# Designing a minibinder for an FMN-binding flavin reductase domain protein

The target is an FMN-binding flavin reductase domain protein from Micromonosporaceae.

Target sequence: MPEQAHPAVFTRPIDVAGFREAMSTMVAPVTVVTARDALGEPFGFTASAVASLSLEPPLLLVCADRRAGSHDPLVAAAHFCVNVMGANGKNLALRFGSHRSDKFDNVETEESFGGTPSLPAALSRIFCTVHGLRDGGDHTIVLGRVTAFQRRSGEPLAWWGRGFQRLARVP

Starting binder: SDPFAELVDFFERLVDGAGDEIEAAGGGVSEEKLRRYERLRAAYLAVRAVYLDARRRGLSDDETRRALRPPYDEFYARRQVWLQ

Here is the predicted structure of the unmutated complex.
């Protein structure tokens, strides 16, 4: 049965607003990337630019904004965790997406492989070593070699259309 | 390998990159941007000085991490201002 469809399709020159609009049509994961800085303190940030990259070797990518405070500690790190957020993870995602200096206060964390911090509240935790760095314009593409993961049951949290979404099974 | 030496080298590269941006802009850099660069560079030198002192005194890894924490945090504070 046809739903109310968006009737117009335009070709528009790309500007910042147009690029953001185009990207907003793509469903994105909601993740929190966590690691330790060079002096051993945990840090983390919310990321939606995360994707599977390779099976052999097993790689994912994270696009890190060169201007964000988390960029330089991440590109200097040897290990990181991609914490894929479940449907109940909105507040944690907002916390790690903020500029707060106290992101880890009263947040349950676990240490895994090489002391890498991870969030046991996440739907899944994907543990990586840094495999390489690539230039991505105003971002660095951080290649992560996946070494281990842990998963719990639950529904994922998604980002689409300017908002957090829950997924529904297509009948 | 020495992870603290690697840290100092990494900070040096960030300062060198900022200096390259200044040079690439020629005479078009504001006084504010130049002051931000100078403060970033000074913060890096403070990190380097603490590192070299720790090596000279034979501090343990834990002692070195504690000594480096204040200038490390100051460097990143200046780095964030530089990036604005």
């Amino acid at each position: 049965m046809p739903e109310q469809a968006h009737p117009a399709v335009f070709t528009r020159p790309i500007d910042v607003a147009g690029f953001r609009e185009a990207m907003s049509t793509m469903v994105a994961p909601v993740t929190v990337v966590t690691a330790r800085d060079a002096l051993g303190e945990p840090f983390g940030f919310t990321a939606s630019a995360v994707a599977s990259l390779s099976l052999e070797p097993p790689l994912l990518l994270v696009c890190a904004d060169r201007r964000a405070g988390s960029h330089d500690p991440l590109v200097a790190a040897a290990h990181f965790c991609v914490n894929v957020m479940g449907a109940n993870g909105k507040n944690l995602a907002l916390r790690f997406g903020s500029h707060r200096s106290d992101k880890f206060d009263n947040v349950e964390t676990e240490e895994s492989f090489g002391g890498t911090p991870s969030l046991p509240a996440a739907l899944s935790r994907i543990f990586c070593t840094v495999h390489g760095l690539r230039d991505g314009g105003d971002h660095t593409i951080v290649l992560g070699r996946v070494t281990a993961f842990q998963r719990r049951s639950g529904e994922p949290l998604a980002w689409w259309g300017r908002g957090f979404q829950r997924l529904a099974r297509v009948p | 390998s020495d992870p603290f030496a690697e840290l100092v080298d990494f900070f040096e590269r960030l300062v060198d990159g900022a200096g390259d941006e200044i040079e690439a802009a020629g005479g078009g850099v504001s006084e504010e941007k130049l002051r931000r660069y100078e403060r970033l560079r000074a913060a890096y030198l403070a990190v380097r000085a603490v590192y070299l002192d720790a090596r000279r005194r034979g501090l343990s890894d834990d002692e070195t991490r504690r000594a480096l924490r204040p200038p490390y945090d100051e460097f990143y504070a200046r780095r964030q201002v530089w990036l604005q």

All structures and binding outcomes here are predictions from modeling, not measurements.

## Trial 1

Problem: What is the predicted binding outcome of W82F/L83N in the starting binder?

Solution: A reduction. In helix 3, Leu83 packs against target Arg67 and hydrogen-bonds to it through its backbone, whereas Asn83 only grazes target Arg66 and Arg67. Position 82 has no lasting contact either way. Binder Arg79 gains packing on target Asp72, but the loosened hold on Arg67 may outweigh that. Neither mutation is isolated, and both are dropped.

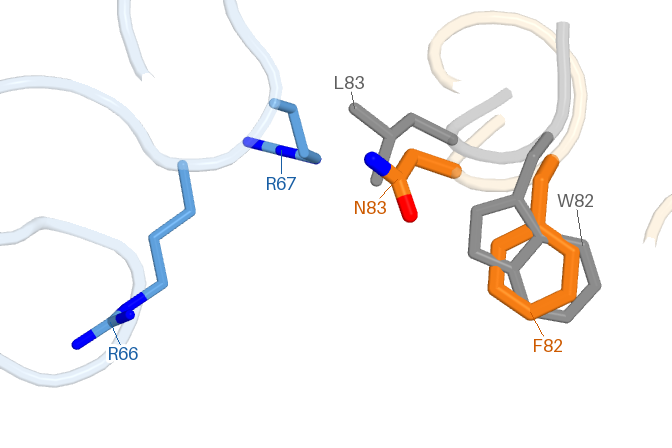
W82F/L83N near target Arg66 and Arg67, with old side chains gray, new ones orange and target residues blue. Each close-up shows one of several predicted models, with close polar atoms joined by dashes; the text counts only contacts that most of the models share.

## Trial 2

Problem: Rate L7V/D20R for predicted binding: helps, hurts, or neutral?

Solution: It helps. In helix 1, Val7 hardly reaches target Ala38, which Leu7 packs against, and position 20 has no steady contact before or after. However, binder Tyr72 gains packing on Ala38 and a hydrogen bond to its backbone, which may explain the gain. The pair enters the parent sequence, the best design so far.

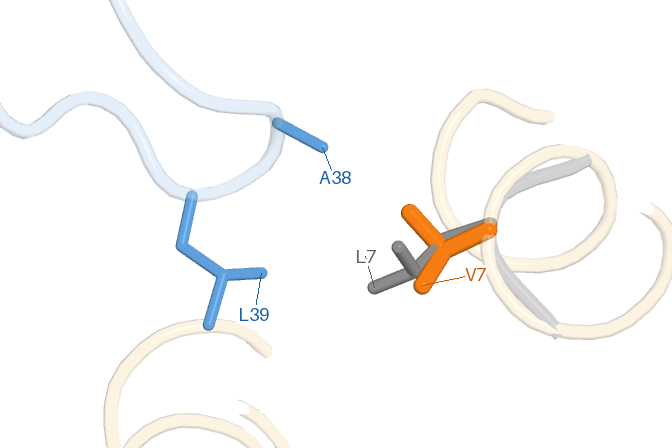
L7V beside target Ala38 and Leu39.

## Trial 3

Problem: Would the binder be expected to bind better or worse after Y76I/L83N?

Solution: Better. Binder Tyr76 rests on target Asp72 and Pro73, while the smaller Ile76 fits against Gly69 and Pro73. Asn83 trades leucine's backbone hydrogen bond to target Arg67 for one to the backbone of Arg66, and packs on both arginines. Binder Gln80 gains contact with target Ala68, although binder Tyr72 loses its hold on Ala38.

Isoleucine may let helix 3 settle closer to this loop, which would explain why Asn83 engages here but not in trial 1. Both mutations are kept and share the credit.

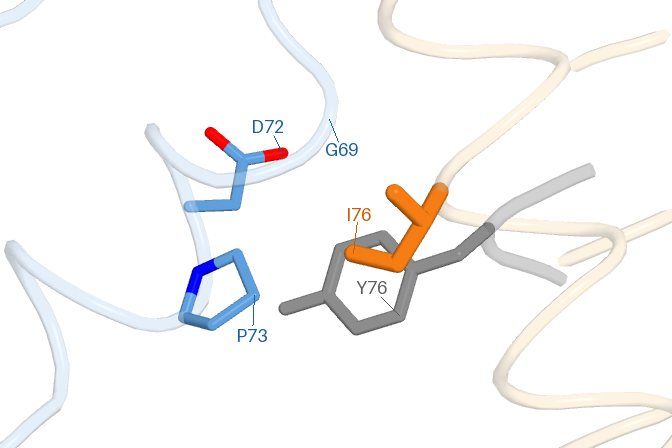
Y76I with target Gly69, Asp72 and Pro73.

## Trial 4

Problem: I'm curious: does F10Y/Y72H leave the target bound more firmly than the parent sequence does, as modeled?

Solution: No, far less firmly. In the parent sequence, binder Phe10 lies against Asp72, Val75 and Ala76 of a target helix, and binder Tyr72 against target Asp37 and Leu39. The variant cannot be placed reliably, so its contacts are unknown. An added hydroxyl may crowd the first patch, or the smaller, more polar histidine may cover the second poorly. Both are discarded.

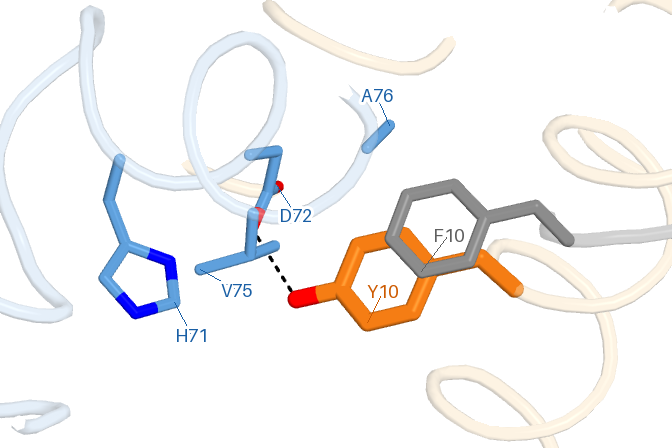
F10Y with target His71, Asp72, Val75 and Ala76.

## Trial 5

Problem: What does V7L do to predicted binding?

Solution: It improves it. The longer leucine restores the packing on target Ala38 that valine barely makes, probably filling a small gap. The gain in trial 2 may therefore owe more to D20R, though the surrounding sequence has since changed. Leu7 is carried forward.

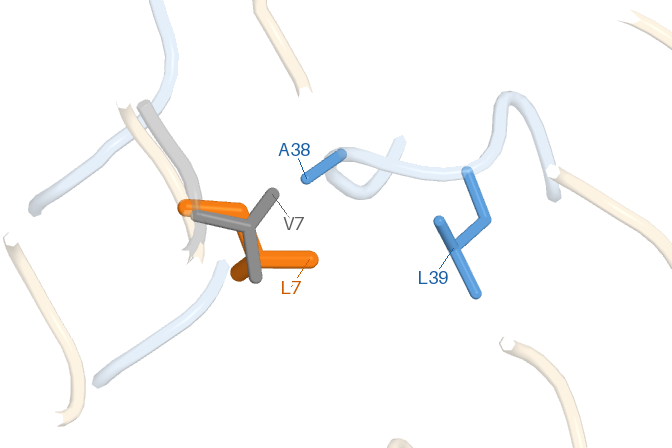
V7L next to target Ala38 and Leu39.

## Trial 6

Problem: Is R65A/Y72V predicted to help, hurt, or be neutral?

Solution: It hurts badly. Binder Arg65 and Tyr72 both press on target Leu39, and the tyrosine also meets Asp37. No dependable binding arrangement emerges for the variant. Shortening both side chains plausibly uncovers the hydrophobic leucine, but their separate effects are unknown. Neither is kept.

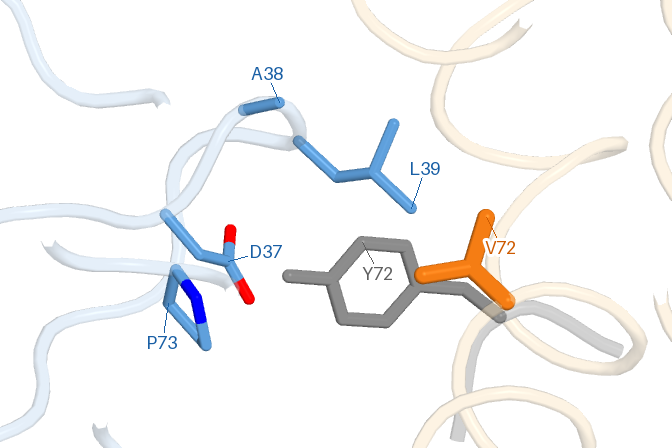
Y72V with target Asp37, Ala38, Leu39 and Pro73.

## Trial 7

Problem: Should predicted binding be better or worse after L7P/Q84S?

Solution: Worse, apparently. Pro7 still packs on target Ala38, the terminal Ser84 brushes target Arg67 as glutamine does, and binder Tyr72 even gains contact with Ala38. The contacts do not explain the decline. Proline lacks a backbone NH and may disturb helix 1. The parent sequence stays.

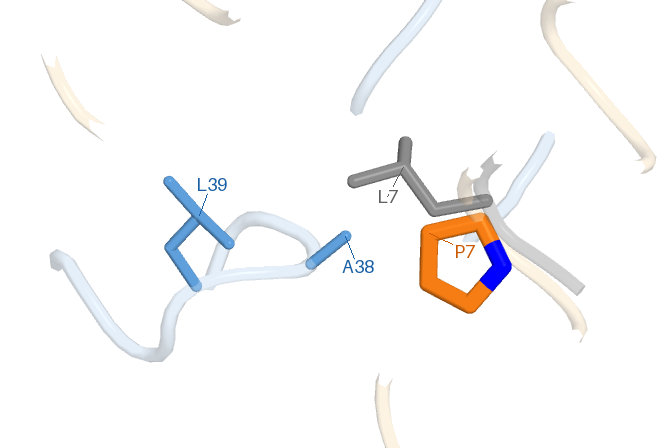
L7P beside target Ala38 and Leu39.

## Trial 8

Problem: Would you expect R36A to hold the target more firmly than the parent sequence does?

Solution: No, predicted binding is about as firm. Neither arginine nor alanine at this helix 2 position steadily touches the target, so removing the charge seems to cost little. The mutation is not retained.

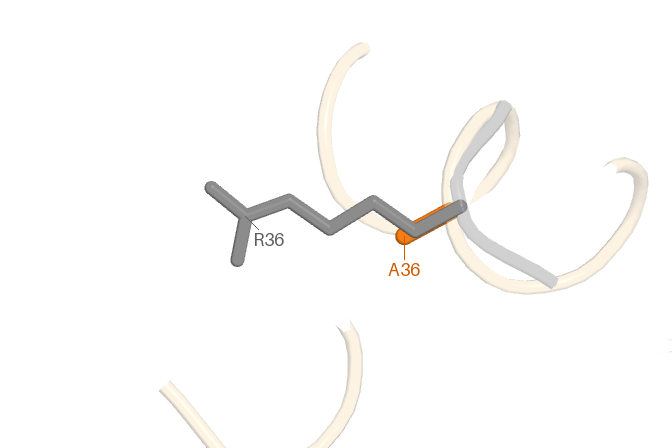
R36A, with no target residue near enough to draw.

## Trial 9

Problem: What is the modeled binding outcome of E31P/L52E?

Solution: No meaningful shift. Both positions lie in helix 2 and stay off the interface. Proline may be tolerated at 31 because it falls near the helix's start, where backbone NH groups are less needed. Neither is adopted.

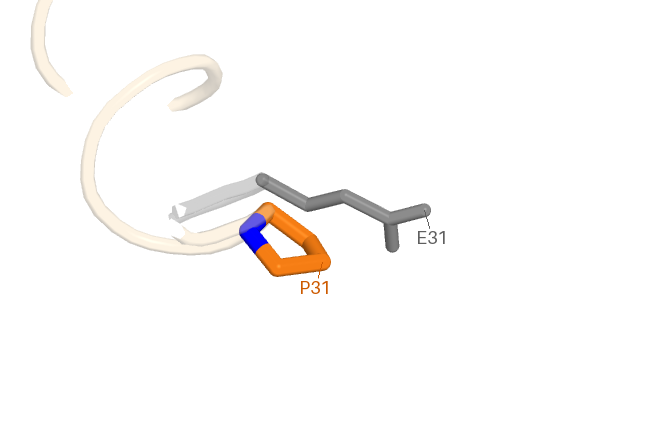
E31P, with no target residue in drawing range.

## Trial 10

Problem: Rate the predicted effect of L52E alone: helps, hurts, or neutral?

Solution: Neutral. Neither leucine nor the charged glutamate engages the target, which suggests that trial 9 hides no large opposing effects. Leu52 stays.

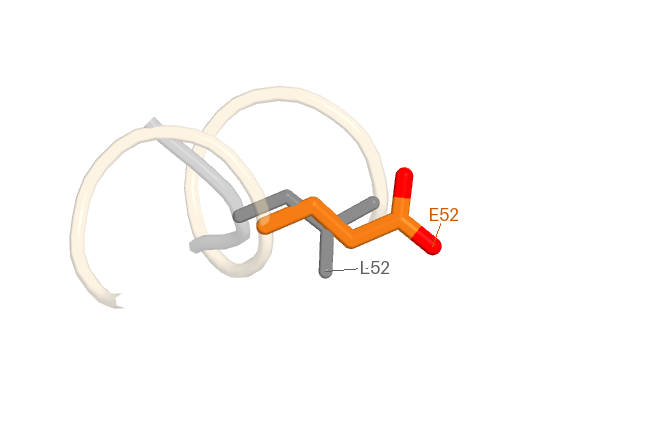
L52E, with no target residue close enough to show.

## Trial 11

Problem: Would the binder bind better or worse after I22V, by prediction?

Solution: Neither; it should be similar. This helix 1 residue loses one methyl group and has no lasting target contact in either form. Ile22 remains.

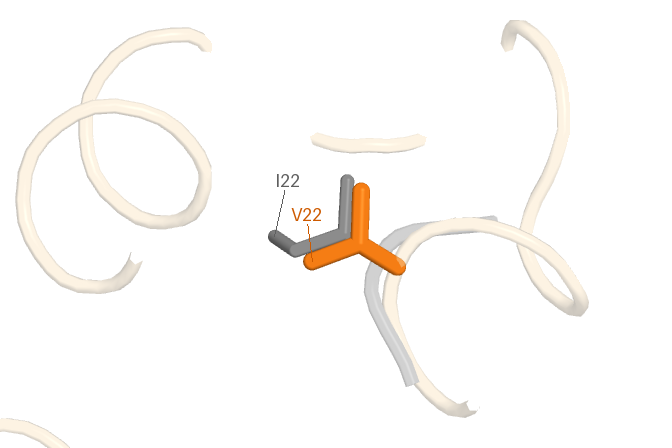
I22V, with no target residue near enough to appear.

## Trial 12

Problem: Does R69E/Q80D give a firmer predicted hold than the parent sequence?

Solution: No, a much weaker one. Binder Arg69 forms a salt bridge with target Asp37 and packs on Leu39 and Glu41, while binder Gln80 lies against target Ala68 and Gly69. The variant's position on the target is uncertain. Glu69 would likely repel the two acidic residues, and the shorter Asp80 might lose its packing. Both are set aside.

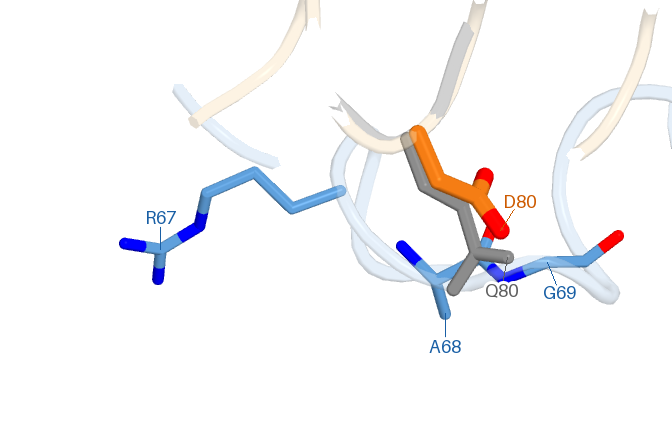
Q80D laid onto the earlier design's pose, with target Arg67, Ala68 and Gly69.

## Trial 13

Problem: What is the expected binding outcome of R56A?

Solution: No real change. This helix 2 arginine has no steady partner on the target, and alanine gains none. The parent sequence keeps Arg56.

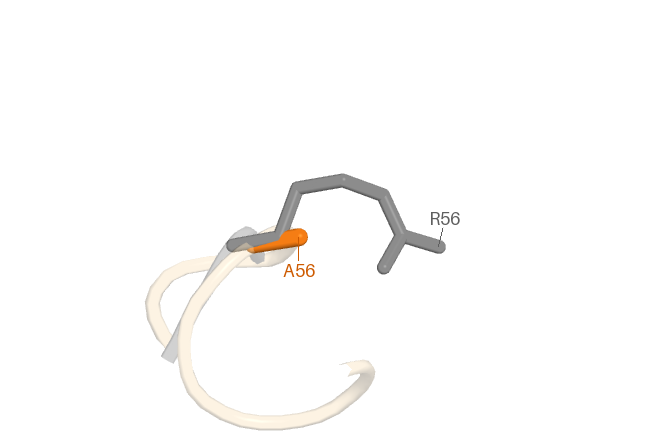
R56A, with no target residue within drawing distance.

## Trial 14

Problem: In the model, does Y37F help, hurt, or leave binding alone?

Solution: It is neutral. The mutation removes a hydroxyl from a helix 2 ring that makes no consistent target contact either way. Binder Tyr37 stays.

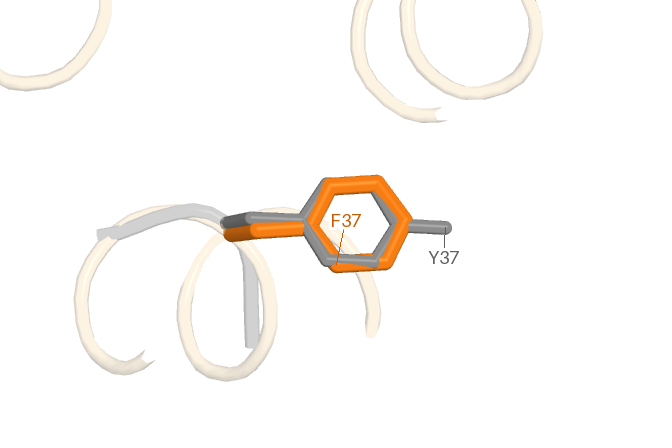
Y37F, with no target residue close enough to draw.

## Trial 15

Problem: Is predicted binding better or worse after R69N?

Solution: Far worse. Short, neutral asparagine cannot replace the salt bridge from binder Arg69 to target Asp37, and probably cannot reach across Leu39 and Glu41. No trustworthy complex results. Losing this arginine is apparently enough by itself, even without the charge reversal of trial 12, so Arg69 stays.

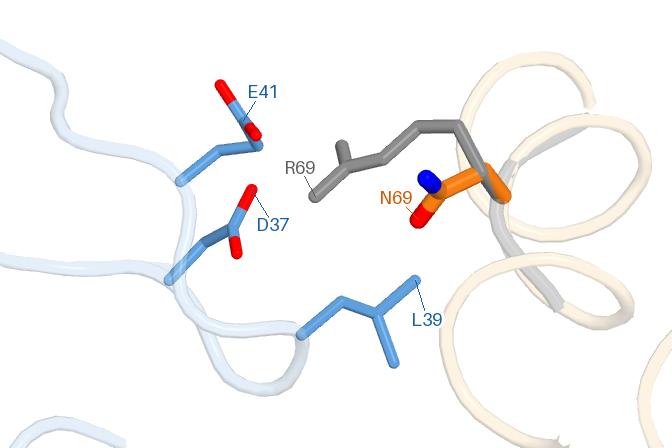
R69N laid onto the earlier design's pose, with target Asp37, Leu39 and Glu41.

## What this target wants

The best design comes from trial 5 and differs from the start by D20R/Y76I/L83N. It is predicted to bind far better, with a confidently modeled interface.

Final binder: SDPFAELVDFFERLVDGAGREIEAAGGGVSEEKLRRYERLRAAYLAVRAVYLDARRRGLSDDETRRALRPPYDEFIARRQVWNQ

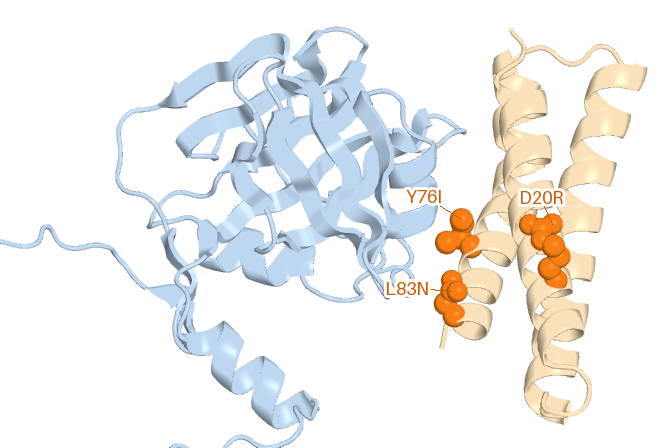
The final complex, with the target pale blue, the binder pale orange and side chains that differ from the start as orange spheres.

Around target Asp37 to Glu41, the predictions favor a long, positive side chain at binder position 69, leucine at 7 against Ala38, and bulky cover for Leu39 from binder Phe4, Arg65, Leu68 and Tyr72. Along the target's helix, the best model uses binder Phe10 for hydrophobic packing and Arg79 for a salt bridge to Asp72. At the target loop from Arg66 to Gly69, the predictions favor compact, nonpolar Ile76 paired with hydrogen-bonding Asn83, alongside Gln80.

They argue against replacing Arg69 with a short or acidic residue and, less certainly because these mutations come in pairs, against shrinking Tyr72 or placing proline at 7. The helix 2 mutations tried, all away from the interface, offer no predicted gain.